# Side-chain changes in a nanobody designed against a bacterial carbonic anhydrase/acetyltransferase

The target was a bacterial protein annotated as a carbonic anhydrase/acetyltransferase.

Target sequence: MENYYRVQIEPETRIAPNATVVGDVRLGKDVTVLFNATLRSEHGSRIVVGDRANVQENCCVHLNFGCTCTVGEGTIVGHGAILHGCTVGDNTLIGMGAIVMDDAVIGNNCMLAAGALIPRGMEVPDGMLAVGSPAKIRRPLTADEIEHIRVDAADYVMTGKELAENGIIYTGSNLPTDLMTIAIR

The site on the target combined a largely nonpolar patch (Leu93, Met96, Met111, Ala113, Leu129 and Val131), a strand bearing Arg138 and Arg139, and a helix presenting Asp144, Glu145 and His148. The binder was a 122-residue nanobody, numbered here sequentially.

Starting nanobody sequence: EVQLVESGGGLVQPGGSLRLSCAASGFTFSEFLMSWVRQAPGKGLEWIGEIDTKGTTNYNPSLKSLVTISRDNSKNTLYLQMNSLRAEDTATYYCTAEQIDFYALVAYIEYWGQGTTVTVSS

Initially, the nanobody's CDR3 loop covered the nonpolar patch, while its Glu50, Glu98 and Glu110 paired with the target's arginines. All structures and binding effects described here were predicted by computation and were not measured.

## 1. Ile100→Arg

Ile100→Arg in CDR3 left predicted binding about the same, so the starting design remained the baseline. Isoleucine had rested against target Met111 and Leu129. Arginine instead formed a salt bridge with target Glu145 but lay near the positive Arg139, and binder Glu98 now sat close to the negative Glu145. The new attraction may have been offset by repulsion and lost packing.

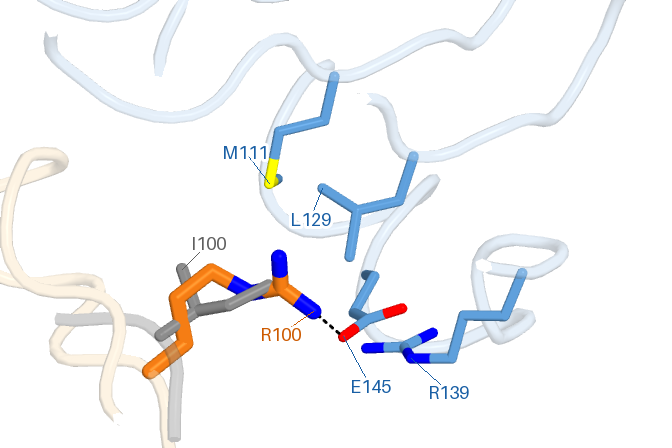
Ile100→Arg, with the old side chain in gray, the new one in orange, and target Met111, Leu129, Arg139 and Glu145 in blue. Dashes in these pictures mark polar contacts in a single prediction; some don't hold up in repeat predictions, and the text doesn't count them.

## 2. Tyr108→Gly

The CDR3 change Tyr108→Gly gave a much poorer predicted binder and was discarded. Tyrosine had covered target Ala113, Leu129 and Val131 and hydrogen-bonded to Arg138. The variant could not be placed reliably on the target, so its contacts were unknown, but removing a ring that linked the nonpolar patch to an arginine was a plausible cause.

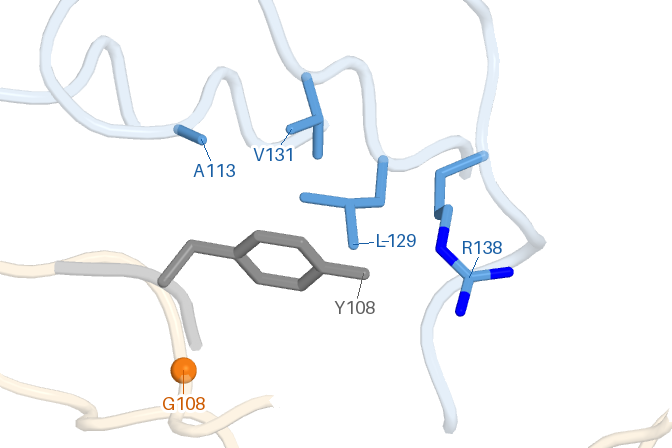
Tyr108→Gly beside target Ala113, Leu129, Val131 and Arg138.

## 3. Glu98→Tyr

Glu98→Tyr, also in CDR3, was expected to hurt binding and was not kept. Glutamate had formed salt bridges with target Arg138 and Arg139, which a neutral tyrosine cannot do. That loss probably mattered, although the modelled complex was too uncertain to show what the tyrosine did.

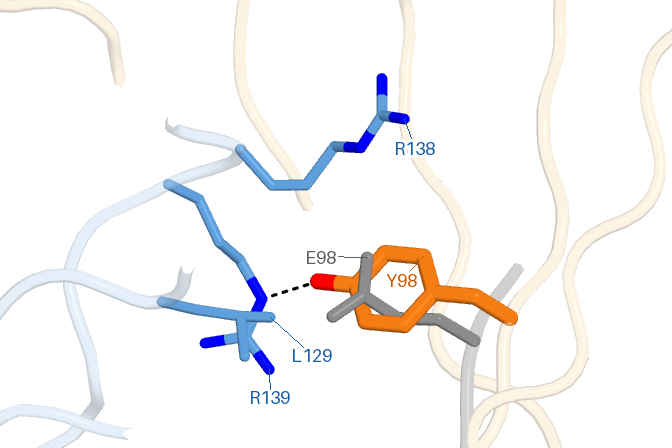
Glu98→Tyr with target Leu129, Arg138 and Arg139.

## 4. Met34→Leu

Met34→Leu in CDR1 made no appreciable difference to predicted binding, and the baseline stood. Neither side chain touched the target consistently. Elsewhere, binder Glu110 stopped packing against target Arg138, with no evident cost.

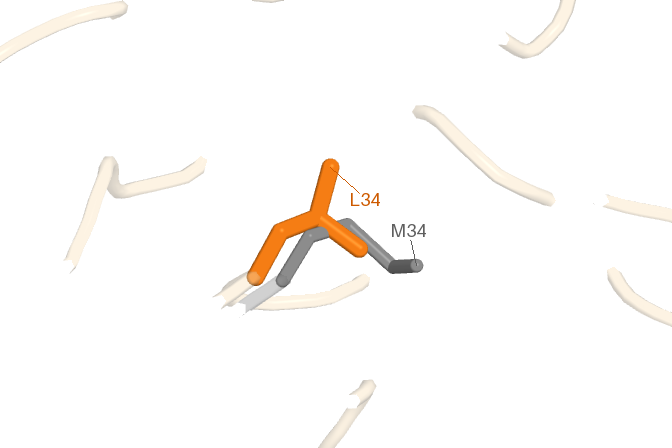
Met34→Leu, with no target residue near enough to be drawn.

## 5. Leu105→Gly

With Leu105→Gly in CDR3, the nanobody was a better predicted binder and became the new baseline. Leucine had lain against target Gly78, His79 and Met96. Glycine gave up that packing and made a backbone-to-backbone hydrogen bond with Met96, while binder Glu110 lost its packing against target Arg138. Being small and flexible, glycine may have let the loop settle closer to the target's main chain.

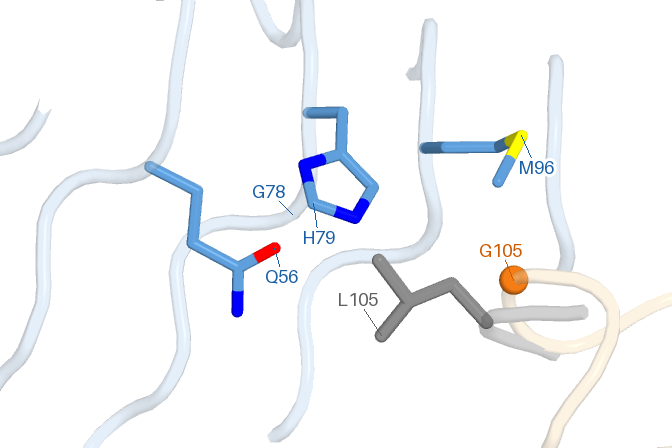
Leu105→Gly among target Gln56, Gly78, His79 and Met96.

## 6. Val106→Ala

Val106→Ala in CDR3 was expected neither to help nor to hurt, and valine stayed. It had contacted target Leu93, Gly95, Met111 and Ala113, whereas alanine packed only against Met111. Binder Trp47 and Thr96 also lost contacts with the arginine-bearing strand, and binder Lys54 gained packing against target Asp144. The backbone hydrogen bond from position 106 to target Ala114 survived, which may explain why the smaller residue was tolerated.

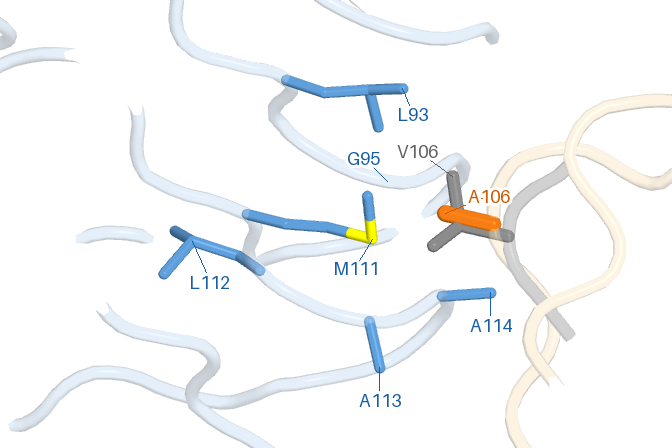
Val106→Ala with target Leu93, Gly95, Met111, Leu112, Ala113 and Ala114.

## 7. Glu98→Tyr

Repeated on the baseline containing Gly105, Glu98→Tyr produced a far poorer predicted binder and was dropped. Tyrosine leaned on target Arg138 and hydrogen-bonded to Arg139, replacing glutamate's salt bridges. Binder Ile100 also parted from target Met111, and binder Phe102 from target Leu93. Together with variant 3, this suggested that neutral contacts were a poor substitute for a negative charge beside these arginines.

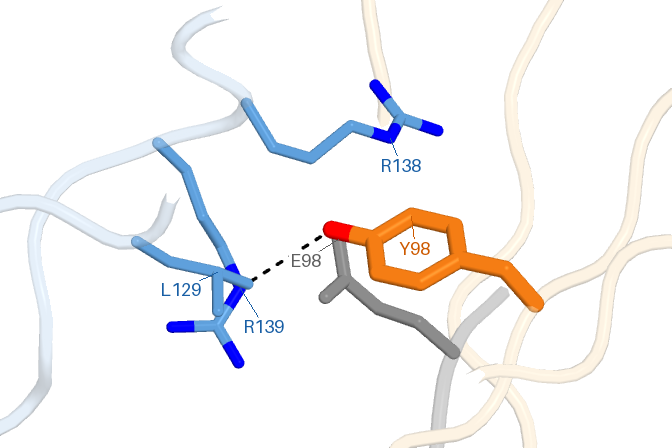
Glu98→Tyr next to target Leu129, Arg138 and Arg139.

## 8. Thr96→Asp

Predicted binding was essentially unchanged by Thr96→Asp, at the base of CDR3, and the change was not adopted. A hydrogen bond to target Arg138 became a salt bridge, and binder Tyr108 gained packing against that arginine. Binder Asp52 no longer lay near the like-charged target Asp144, but Trp47 in the nanobody framework lost contact with target Arg139 and Pro140. These effects may have cancelled, or Arg138, already paired with binder glutamates, may have had little use for another acid.

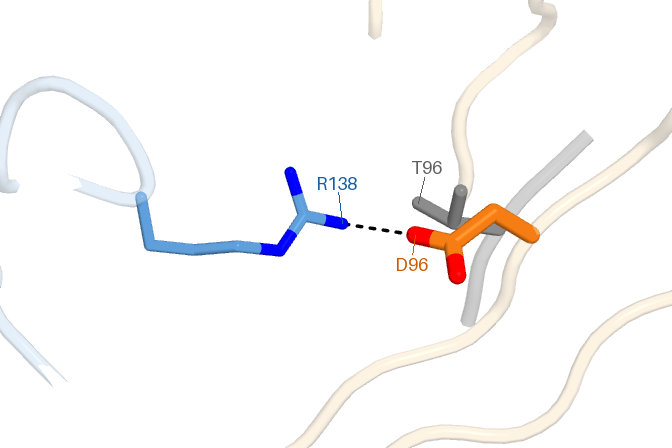
Thr96→Asp beside target Arg138.

## 9. Glu110→Trp

Glu110→Trp in CDR3 yielded a poorer predicted binder, so glutamate was retained. Its salt bridge with target Arg138 gave way to packing by the indole ring. Binder Ile100 and Tyr108 picked up some packing, but binder Thr96 lost its hydrogen bond to Arg138, and binder Trp47 came away from target Arg139 and Pro140. As at position 98, an aromatic contact apparently could not make up for a charge pair.

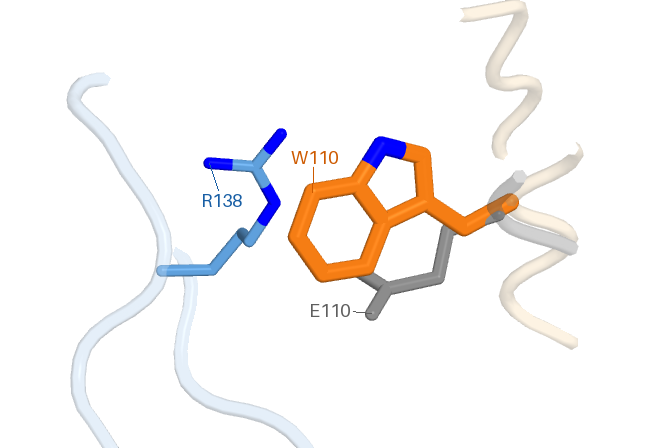
Glu110→Trp with target Arg138.

## 10. Thr96→Val

Thr96→Val was expected to help, and it joined Gly105 in the baseline. Valine, similar in shape to threonine but lacking its hydroxyl, lost the hydrogen bond to target Arg138 and only grazed that residue. Binder Glu98 also stopped packing against target Arg139. The contacts did not explain the gain. Since aspartate had brought no benefit either, a nonpolar side chain may simply have suited the base of the loop better than a polar one.

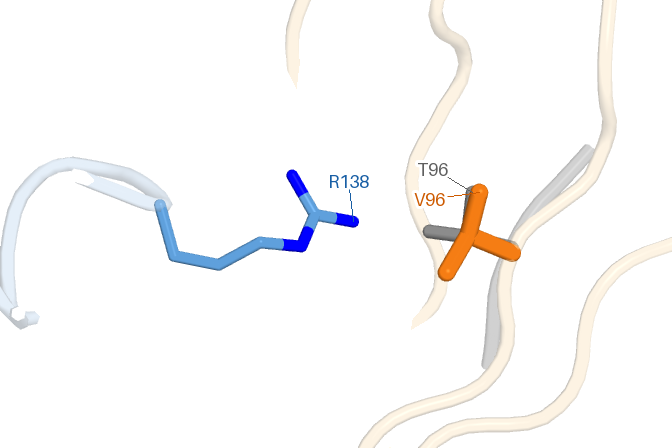
Thr96→Val next to target Arg138.

## 11. Glu50→Tyr

The CDR2 change Glu50→Tyr made a far better predicted binder and was carried forward. Although Glu50 had formed a salt bridge in the starting design, in the current baseline it merely brushed target Arg139, Pro140 and Thr142. Tyrosine packed against Arg139 and Thr142 and hydrogen-bonded to the backbone of target Leu141. The close approach of binder Asp52 to target Asp144 also disappeared. The gain probably came from replacing an underused charge with a ring that filled the space and carried a hydroxyl to the target's main chain.

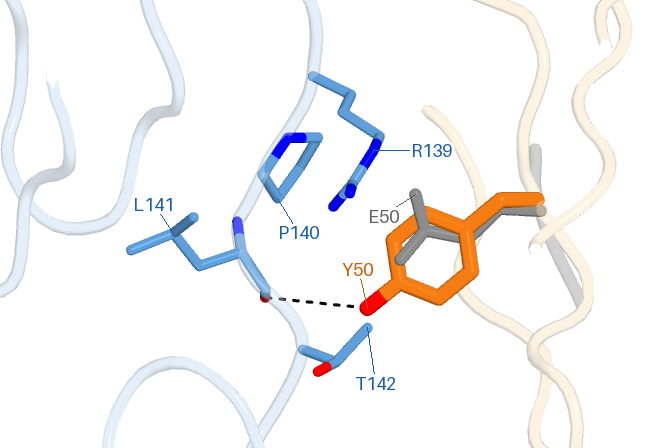
Glu50→Tyr alongside target Arg139, Pro140, Leu141 and Thr142.

## 12. Ala104→Met

Ala104→Met in CDR3 had little predicted effect and was set aside. Both residues made only glancing contact with target Met96, so the longer side chain apparently found no further surface to cover.

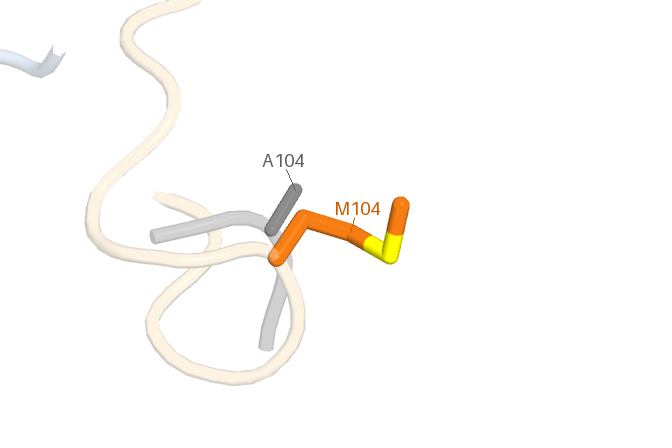
Ala104→Met, with no target residue close enough to appear.

## 13. Tyr50→Ile

Tyr50→Ile was expected to hurt, and the baseline kept its tyrosine. Isoleucine still lay against target Arg139 but lost the contact with Thr142 and the hydrogen bond to Leu141. Binder Leu33 also left Arg139, and binder Asp52 again approached target Asp144. Nonpolar bulk alone therefore seemed unable to match tyrosine's reach and hydroxyl.

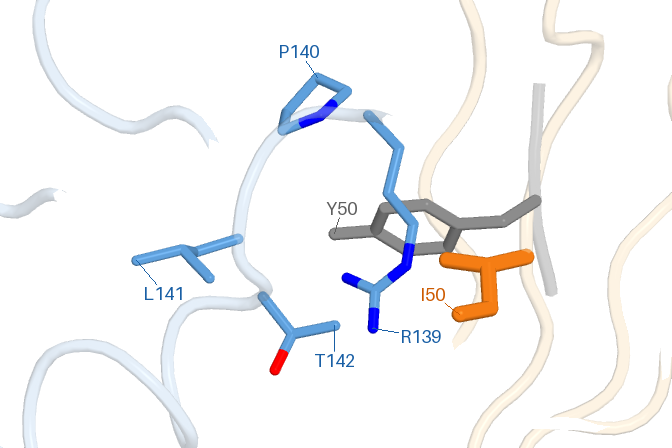
Tyr50→Ile with target Arg139, Pro140, Leu141 and Thr142.

## 14. Glu31→Asp

The variant carrying Glu31→Asp in CDR1 was predicted to bind about as well as the baseline and did not replace it. The change shortened the side chain while preserving its charge, and neither residue engaged the target in a lasting way.

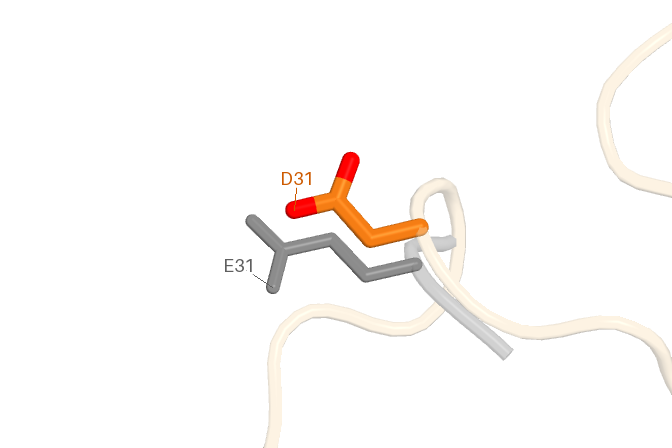
Glu31→Asp, with no target residue within drawing distance.

## 15. Leu33→Ser

Leu33→Ser in CDR1 resulted in a poorer predicted binder and was rejected. Leucine had pressed against target Arg139, whereas serine made no stable contact. The binder also lost the hydrogen bonds from Tyr50 to target Leu141 and from Tyr108 to target Arg138, along with the salt bridge from Lys54 to target Asp144. Leucine may thus have helped to hold the surrounding interface in place.

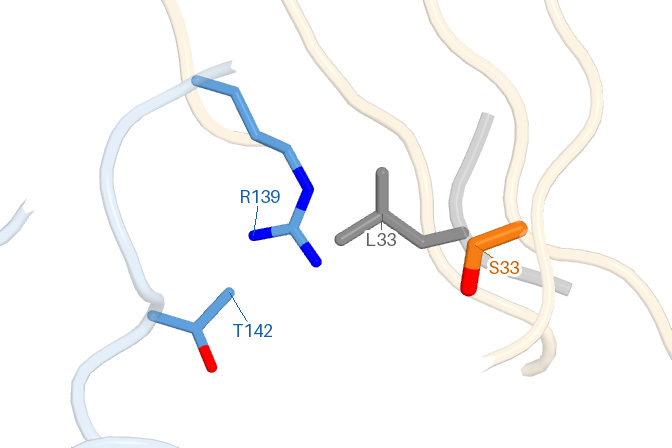
Leu33→Ser near target Arg139 and Thr142.

## 16. Phe102→Trp

Phe102→Trp in CDR3 was roughly neutral for predicted binding, and phenylalanine remained. Tryptophan preserved the contacts with target Leu93, Met111, Glu145 and His148 and also reached Ile149. However, binder Tyr50 and Gly105 lost their hydrogen bonds to the target backbone, and binder Ile100 separated from target Leu129. The extra coverage seemed to come at the expense of fit elsewhere.

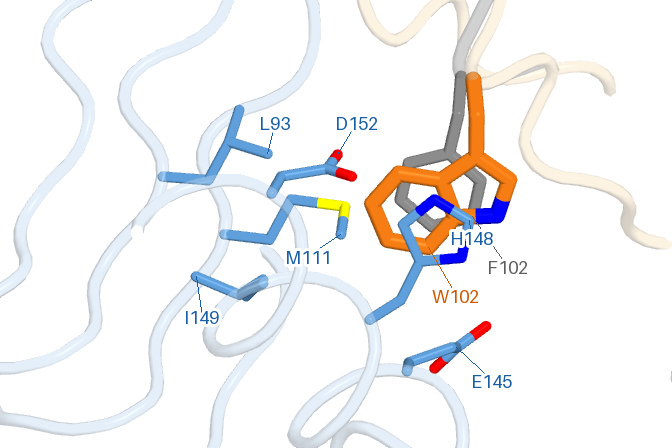
Phe102→Trp among target Leu93, Met111, Glu145, His148, Ile149 and Asp152.

## 17. Val106→Ile

Val106→Ile was expected to make little difference and was not taken up. Isoleucine kept the backbone hydrogen bond to target Ala114 and the packing against Leu93 and Met111, but not that against Gly95 and Ala113. Binder Phe102 lost contact with target Leu93, and binder Gly105 lost its hydrogen bond to target Met96. As with alanine, the result suggested that exact side-chain size mattered little at position 106 while its backbone bond held.

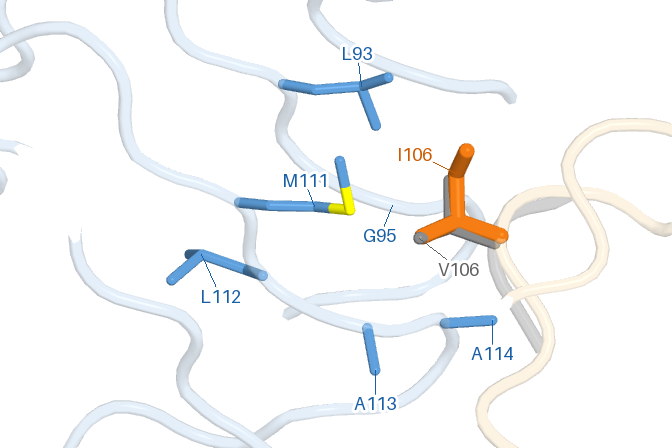
Val106→Ile beside target Leu93, Gly95, Met111, Leu112, Ala113 and Ala114.

## Final design

The best design was variant 11, which combined Leu105→Gly, Thr96→Val and Glu50→Tyr. It was a far better predicted binder than the starting nanobody, and its interface was modelled with confidence.

Final nanobody sequence: EVQLVESGGGLVQPGGSLRLSCAASGFTFSEFLMSWVRQAPGKGLEWIGYIDTKGTTNYNPSLKSLVTISRDNSKNTLYLQMNSLRAEDTATYYCVAEQIDFYAGVAYIEYWGQGTTVTVSS

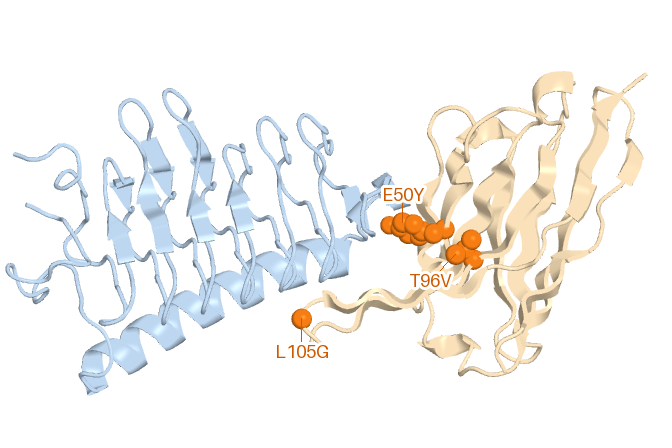
The whole final complex, with the target in pale blue, the binder in pale orange, and the side chains that differ from the start as orange spheres.

## What the target wants from a binder

Around target Arg138 and Arg139, the predictions favored a mixture of charge and packing. Binder Glu98 and Glu110 supplied the salt bridges, Leu33 gave nonpolar support, and Tyr50 and Tyr108 each combined ring packing with a hydrogen bond. More acid was not always better, since tyrosine was preferred at position 50 and valine at position 96. Binder Trp47 and Lys54 also contacted this side of the site but were never varied.

Over the nonpolar patch, the predictions favored a CDR3 lying close enough for backbone hydrogen bonds, with glycine at position 105 and an aliphatic residue at 106. Binder Ile100 and Phe102 added packing, although arginine and tryptophan, respectively, served about equally well.

The predictions argued against exchanging the binder's glutamates at 98 and 110 for aromatic residues, stripping the bulk from Leu33 or Tyr108, and replacing Tyr50 with a shorter, purely nonpolar side chain. The changes tried at positions with little or no target contact (31, 34 and 104) offered no predicted gain.